# Designing a nanobody against a T9SS sorting domain protein

The target is a T9SS type A sorting domain-containing protein from Chitinophagaceae.

Target sequence: MINEVLVNPDPFTNAFTLEINCNQNLHAIVRLINAEDRIVKLFSWYLLKGANITSIEDISSTVGGKCRLDVINQDGTLLHTIDVTQSN

Starting nanobody, numbered sequentially along the chain: QVQLQESGGGLVQAGGSLRLSCKASGIIRGISWTTWYRQAPGKERELVALIQTDGDTYTVDSVKGRFTISRDNVQNTVYLEMNNLKPEDTAVYYCNAYRVRVTENYWGQGTQVTVSS

Structure prediction before any mutation:
């Protein structure tokens, strides 16, 4: 379903560009989890087959460190996960 | 393990209100957030609202302003207060708890909400 998830820049400070490449249309939910296991961004995204690109902005940097970006199906199933790093 | 018990579903007329409860029991330490999902007949299950341990919440646009998620830490219960209900809100509502550290979901059995026109 998900071929690739790219974050630029990595490390990021308070924003990044998110690219998701998928091989079919799907209703996804994106969540960004900080180093304290808290969701700091959560949004739904109807992904189209191919490349999907958006900006994630205004990300709290009070914690910093290792973050996890999850792409889940709207039904709650984990489709893809990557580690990303936040600079403070 | 974590056990989740939903309650509060039922039949209500359009424009009415219900409050759902999700009581957590067992080893509840380490739950990172709790989510309400719903599944309408013939449809895929979908996220409705989420509450984190610090009280931060998220609600999907289709129910924003009508549904409110909250938590009682003494009773270990998460609530979904549903106002101005519409027939399209008819679904089985499921409670889900997530532990980030072990990447695990825990699901309740669901509670039926039926909104008549």
């Amino acid at each position: 379903m998900i071929n690739e998830v790219l974050v630029n820049p990595d490390p990021f400070t308070n924003a990044f560009t998110l690219e998701i490449n998928c091989n079919q249309n799907l209703h996804a939910i994106v969540r960004l989890i900080n180093a304290e296991d808290r969701i700091v961004k959560l949004f739904s995204w109807y992904l189209l087959k191919g490349a999907n690109i958006t900006s994630i902005e205004d990300i709290s940097s009070t914690v910093g460190g290792k973050c996890r970006l999850d792409v889940i199906n709207q039904d709650g199933t984990l489709l893809h996960t990557i580690d990303v790093t936040q600079s403070n | 393990q974590v056990q989740l018990q939903e309650s509060g579903g039922g039949l209500v007329q359009a424009g009415g209100s219900l409050r759902l409860s999700c009581k957590a029991s067992g080893i509840i330490r380490g739950i990172s957030w709790t989510t309400w999902y719903r599944q309408a007949p013939g449809k895929e299950r979908e996220l409705v609202a989420l509450i984190q341990t610090d009280g931060d919440t998220y609600t999907v646009d289709s129910v924003k302003g009508r549904f409110t998620i909250s938590r009682d830490n003494v009773q270990n219960t998460v609530y979904l207060e549903m106002n101005n209900l519409k027939p399209e809100d008819t679904a089985v509502y499921y409670c889900n708890a997530y532990r980030v550290r072990v990447t695990e979901n825990y699901w309740g059995q669901g509670t039926q909400v039926t909104v008549s026109s």

The structures and binding effects here may be plausible, but all are computed rather than measured.

## Step 1: Y98K

Carrying Y98K, the binder is probably much weaker than the starting design, our first template. Y98, in CDR3, lies against the target's R31 and hydrogen-bonds to both R31 and R68. Lysine gives up those contacts and puts a positive charge beside these arginines, so repulsion is a likely cause. Farther away, the binder's framework residue E44 loses its hydrogen bond to target N73.

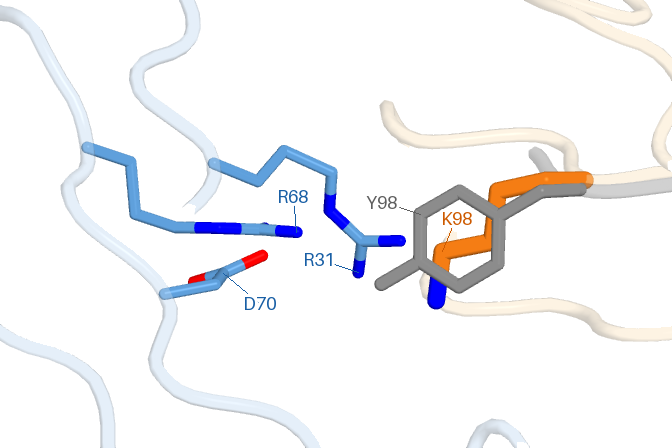
Y98K beside target R31, R68 and D70, with the old side chain in gray, the new one in orange and target residues in blue. Each close-up shows one of several predicted models, with close polar atoms joined by dashes; the text follows the consensus of the predictions, so the two can differ.

## Step 2: D54Q, V100S, R101N

For the D54Q, V100S, R101N variant, we'd expect binding to be far weaker than the template's. In CDR2, D54 forms a salt bridge with target R38, which neutral glutamine merely rests against. In CDR3, serine trades V100's packing against target I33 and D37 for a hydrogen bond to D37, while asparagine drops R101's salt bridge to that same aspartate. The lost charge pairing and the lost hydrophobic contact could both contribute.

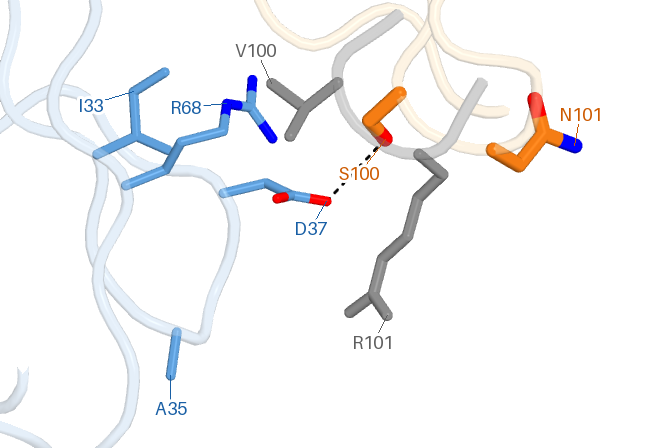
V100S and R101N with target I33, A35, D37 and R68.

## Step 3: Y58F, V100I, R101S

In silico, the Y58F, V100I, R101S variant's affinity declines sharply relative to the template. Phenylalanine at CDR2 position 58 keeps the contact with target L42 and adds I39, and isoleucine extends position 100's reach to target R68. Serine, however, loses R101's hold on target D37, and the binder's Y98 and E44 lose their hydrogen bonds to target R31 and N73, respectively. The extra packing apparently fails to compensate, though no single substitution can be blamed.

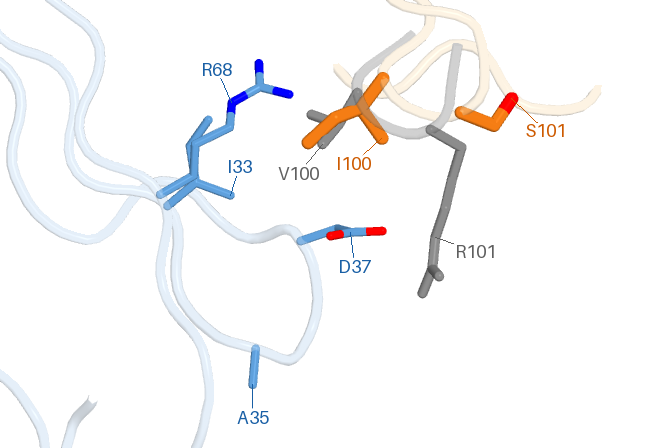
V100I and R101S with target I33, A35, D37 and R68.

## Step 4: T103S

T103S in the binder is expected to raise affinity for the target. The CDR3 threonine only grazes target R68 and L78, whereas serine hydrogen-bonds to R68. Both side chains carry a hydroxyl, so shedding threonine's methyl group may free it to turn toward the arginine. This variant becomes the template.

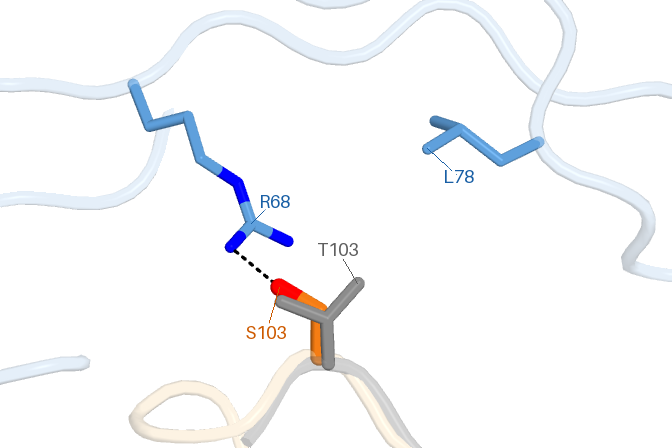
T103S with target R68 and L78.

## Step 5: W33V, Y98D, R101H

For the W33V, Y98D, R101H variant, the predicted strength of binding shrinks greatly. The broad ring of W33, in CDR1, covers target R31, I33 and I39, while valine reaches only I39. Aspartate at 98 gains a salt bridge to target R31 but gives up tyrosine's packing there and its hydrogen bond to R68. Histidine at 101 still touches target D37, without the salt bridge. A complementary charge at 98 seems insufficient to offset these combined losses.

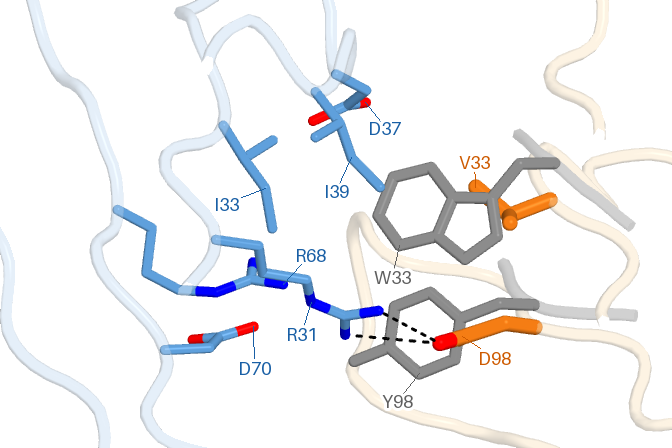
W33V and Y98D with target R31, I33, D37, I39, R68 and D70.

## Step 6: L50F, Y58L, Y98A

Carrying L50F, Y58L and Y98A, the binder is predicted to bind far worse than the template. In the template, CDR2 residues L50 and Y58 meet the target's hydrophobic I39 and L42, respectively, and Y98 engages its R31 and R68. The variant cannot be placed reliably on the target, so its contacts are unknown. Crowding at 50 and the removal of rings at 58 and 98 are all possible causes.

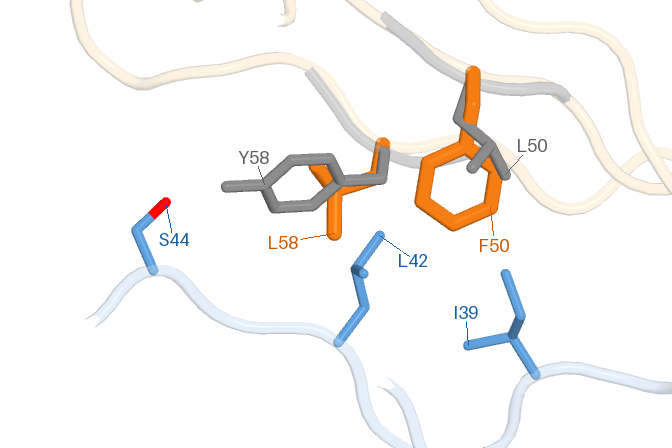
L50F and Y58L, laid onto the earlier design's pose, with target I39, L42 and S44.

## Step 7: L50Y

Carrying L50Y alone, the binder is probably much weaker than the template. Leucine sits against target I39, a natural pairing of aliphatic side chains. With tyrosine, no dependable binding arrangement emerges. We can infer that a longer, rigid ring suits this spot poorly, although the contacts cannot show why.

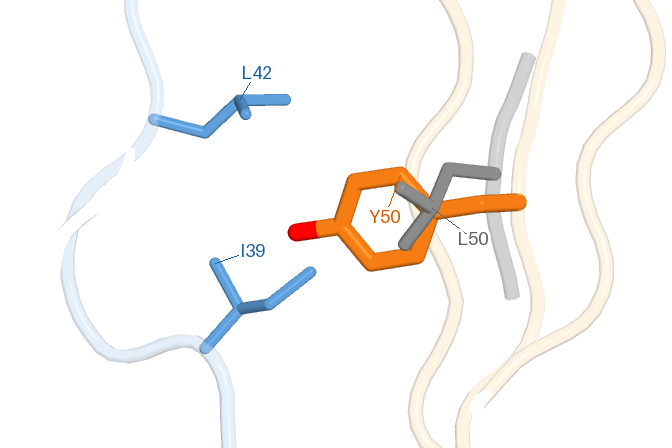
L50Y with target I39 and L42.

## Step 8: I28T

For the I28T variant, we'd expect binding to be on par with the template's. Neither isoleucine nor threonine at this CDR1 position makes lasting contact with the target, which probably explains why a more polar side chain matters so little. The template keeps I28.

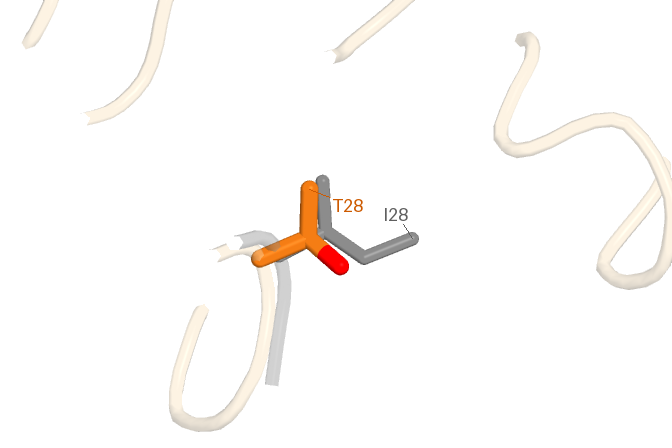
I28T, with no target residue close enough to draw.

## Step 9: I28T, Y98F, E104R

In silico, the I28T, Y98F, E104R variant's affinity is about level with the template's. Position 28 and CDR3 position 104 stay off the target before and after. Phenylalanine at 98 still lies against target R31 but lacks the hydroxyl that bonds to R68, suggesting that the ring matters more than that bond. The binder's framework L47 also loses a backbone hydrogen bond to target Q74. None of these substitutions is adopted here.

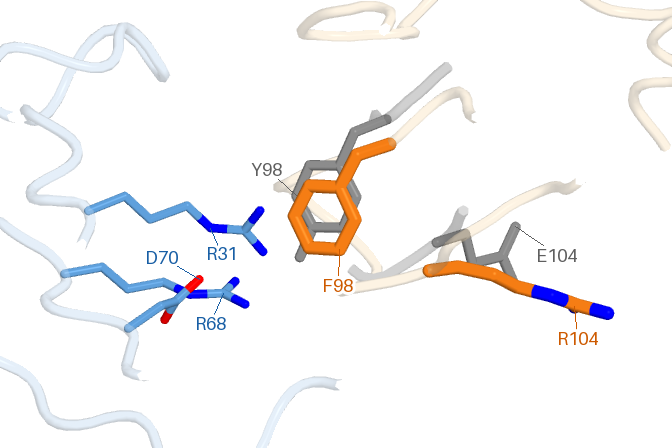
Y98F and E104R with target R31, R68 and D70.

## Step 10: Q52D, D54Y, R101Q

Together, Q52D, D54Y and R101Q are expected to lower affinity substantially. The template's Q52, in CDR2, leans on target I39 and hydrogen-bonds to its backbone, while D54 and R101 form salt bridges with target R38 and D37, respectively. The substitutions remove those charge partners and put a shorter, acidic side chain at 52. That could explain the decline, but the modelled complex is too uncertain to show new contacts.

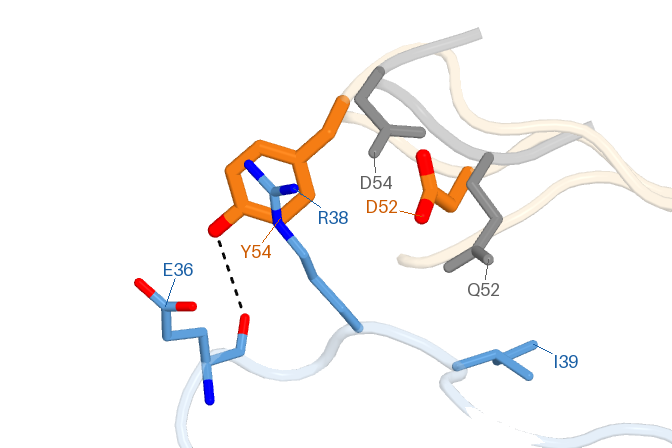
D54Y and Q52D with target E36, R38 and I39.

## Step 11: E104R

For the E104R variant, the predicted strength of binding stays about the same. Neither glutamate nor arginine engages the target consistently, so the reversed charge probably has little to act on. The binder's E44 slips off target D75, and its V100 loses a backbone hydrogen bond to target R68, at no evident cost. The template keeps E104.

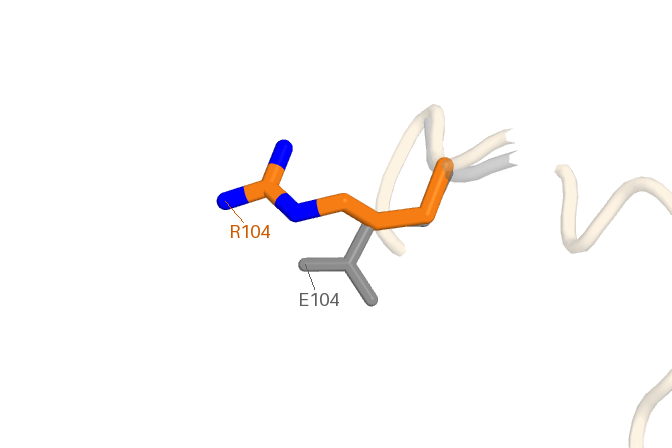
E104R, with no target residue close enough to draw.

## Step 12: I28T, T34M, Y98F

Carrying I28T, T34M and Y98F, the binder is predicted to bind better than the template. Phenylalanine gives up tyrosine's hydrogen bond to target R68 but now lies against both R31 and R68, whose flat guanidinium groups suit an aromatic ring. The binder's V100 also gains packing against R68, while its R101 loses the salt bridge to target D37.

Positions 28 and 34, both in CDR1, have no lasting target contact before or after. Since step 9 shares I28T and Y98F without a gain, methionine may help indirectly, perhaps by supporting nearby loops, but T34M is not tested alone. All three substitutions enter the template.

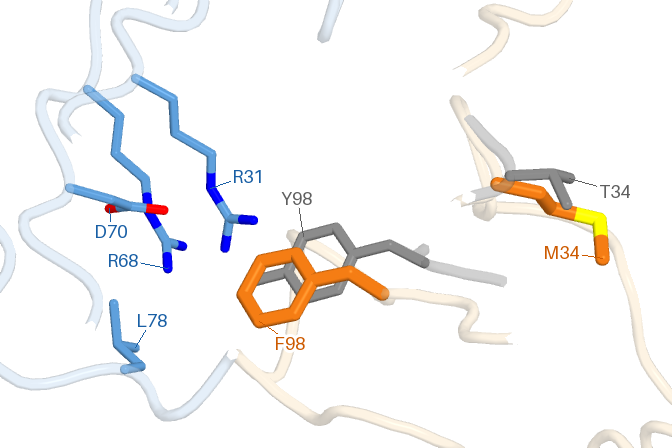
Y98F and T34M with target R31, R68, D70 and L78.

## Step 13: W33F

Carrying W33F, the binder is probably weaker than the new template. Phenylalanine touches the same target residues as tryptophan, R31, I33 and I39, so the contacts alone don't explain the drop. Its smaller ring may cover the patch less fully, which would also fit the loss with valine in step 5. W33 stays.

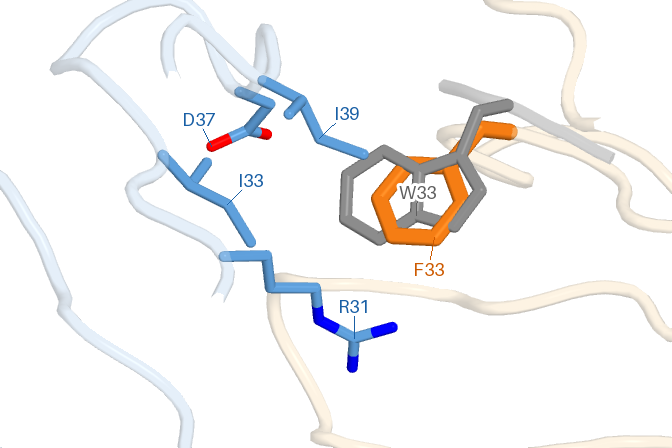
W33F with target R31, I33, D37 and I39.

## Step 14: L50F

For the L50F variant, we'd expect binding to be far weaker than the template's. Phenylalanine keeps leucine's contact with target I39 and reaches L42 as well. Elsewhere, the binder's R101 regains its salt bridge to target D37, but its E44 loses the hydrogen bond to target N73. Taken with L50Y, this suggests that a ring here disturbs the overall fit, even when it touches more of the target.

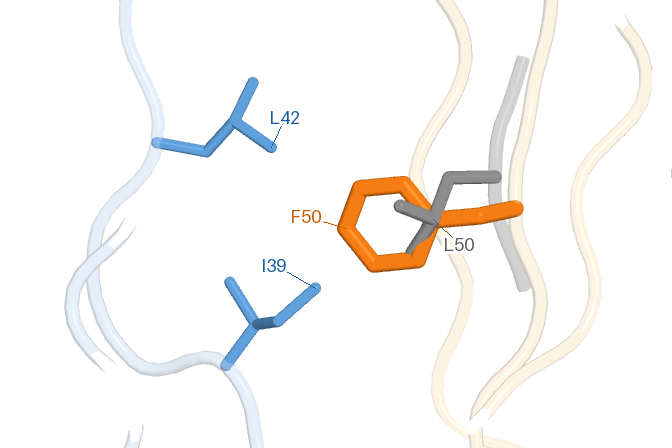
L50F with target I39 and L42.

## Step 15: L50V, Q52Y, S103L

In silico, the L50V, Q52Y, S103L variant's affinity falls well below the template's. Valine shortens the side chain facing target I39, tyrosine replaces the amide that bonds to I39's backbone, and leucine removes the hydroxyl that bonds to target R68. Any of these could hurt. With no trustworthy model of the complex, we cannot tell whether a smaller residue at 50 is itself a problem.

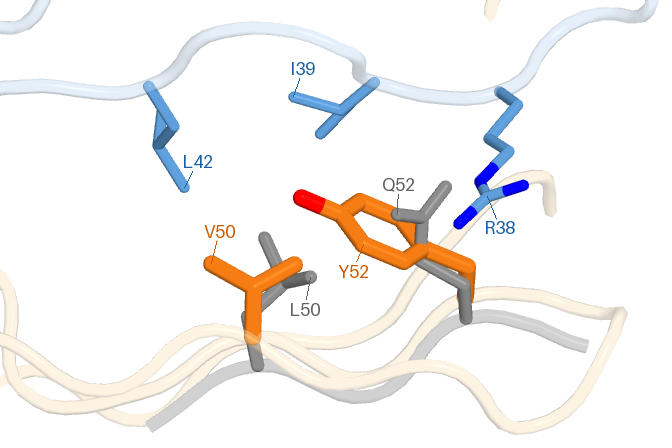
Q52Y and L50V with target R38, I39 and L42.

## Step 16: F98K

F98K in the binder is expected to lower affinity greatly. As in step 1, a ring resting against the target's arginines gives way to a positive charge near R31 and R68. The binder's E44 also loses its hydrogen bond to target N73 and its packing against Q74. R101 in CDR3 recovers its salt bridge to target D37, apparently too little to offset the likely repulsion and lost packing.

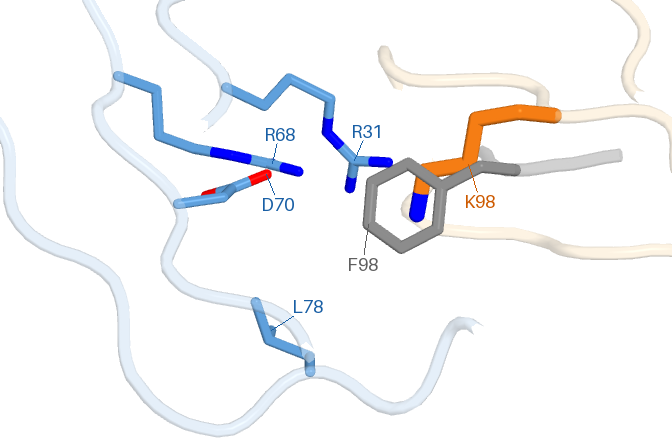
F98K with target R31, R68, D70 and L78.

## Step 17: Q52W, V100W, N105S

For the Q52W, V100W, N105S variant, the predicted strength of binding shrinks dramatically. In the template, Q52 bonds to the backbone of target I39, V100 nestles against target D37 and R68, and CDR3's N105 bonds to the backbone of target G76. The tryptophans may be too bulky and the serine too short, but the variant's placement is too uncertain to check. The template stands.

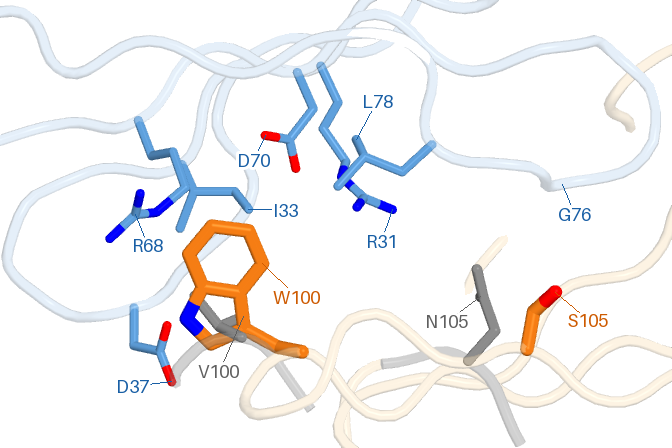
V100W and N105S with target R31, I33, D37, R68, D70, G76 and L78.

## The best design

The best design is the template from step 12, carrying I28T, T34M, Y98F and T103S. It is predicted to bind far better than the starting nanobody, with a confidently modelled interface.

Final sequence: QVQLQESGGGLVQAGGSLRLSCKASGITRGISWMTWYRQAPGKERELVALIQTDGDTYTVDSVKGRFTISRDNVQNTVYLEMNNLKPEDTAVYYCNAFRVRVSENYWGQGTQVTVSS

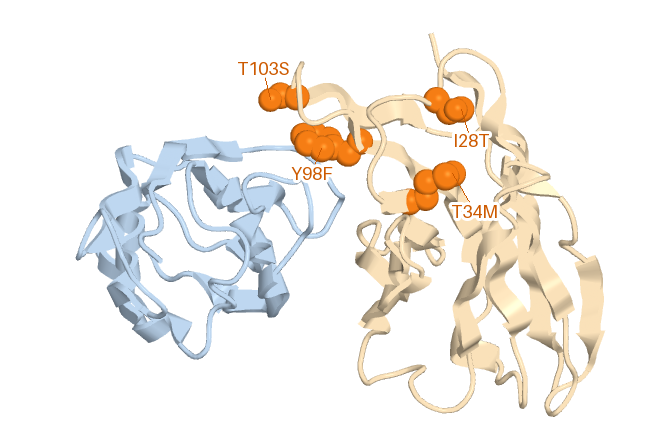
The final complex, with the target in pale blue, the binder in pale orange and the side chains that differ from the start as orange spheres.

## What this target wants

The predictions favor an uncharged aromatic ring at binder position 98, facing target R31 and R68. Phenylalanine and tyrosine both serve, while lysine is strongly disfavored. Nearby, they favor serine over threonine at 103 for a hydrogen bond to target R68. Around target I39, they favor tryptophan over phenylalanine at 33, and leucine over either ring tried at 50.

Support is less direct for the binder's Q52 against the backbone of target I39, its acidic D54 beside R38, its Y58 on L42, and its compact V100 and polar N105, since these change only in combination. The same holds for M34 in the improved design. Every variant replacing R101 fares badly, yet the best design does without its salt bridge, so its role is unresolved.

The framework also carries part of the interface, with the binder's Y37, E44, R45 and W107 meeting the target's loop around Q74 to G76, and its L47 touching target I29. Several large predicted losses coincide with the binder's E44 letting go of target N73. Positions 28 and 104 tolerate the substitutions tried. Overall, the predictions favor preserving this fit, avoiding positive charge at 98 and extra bulk at 50, and treating a new contact as no guarantee of a gain.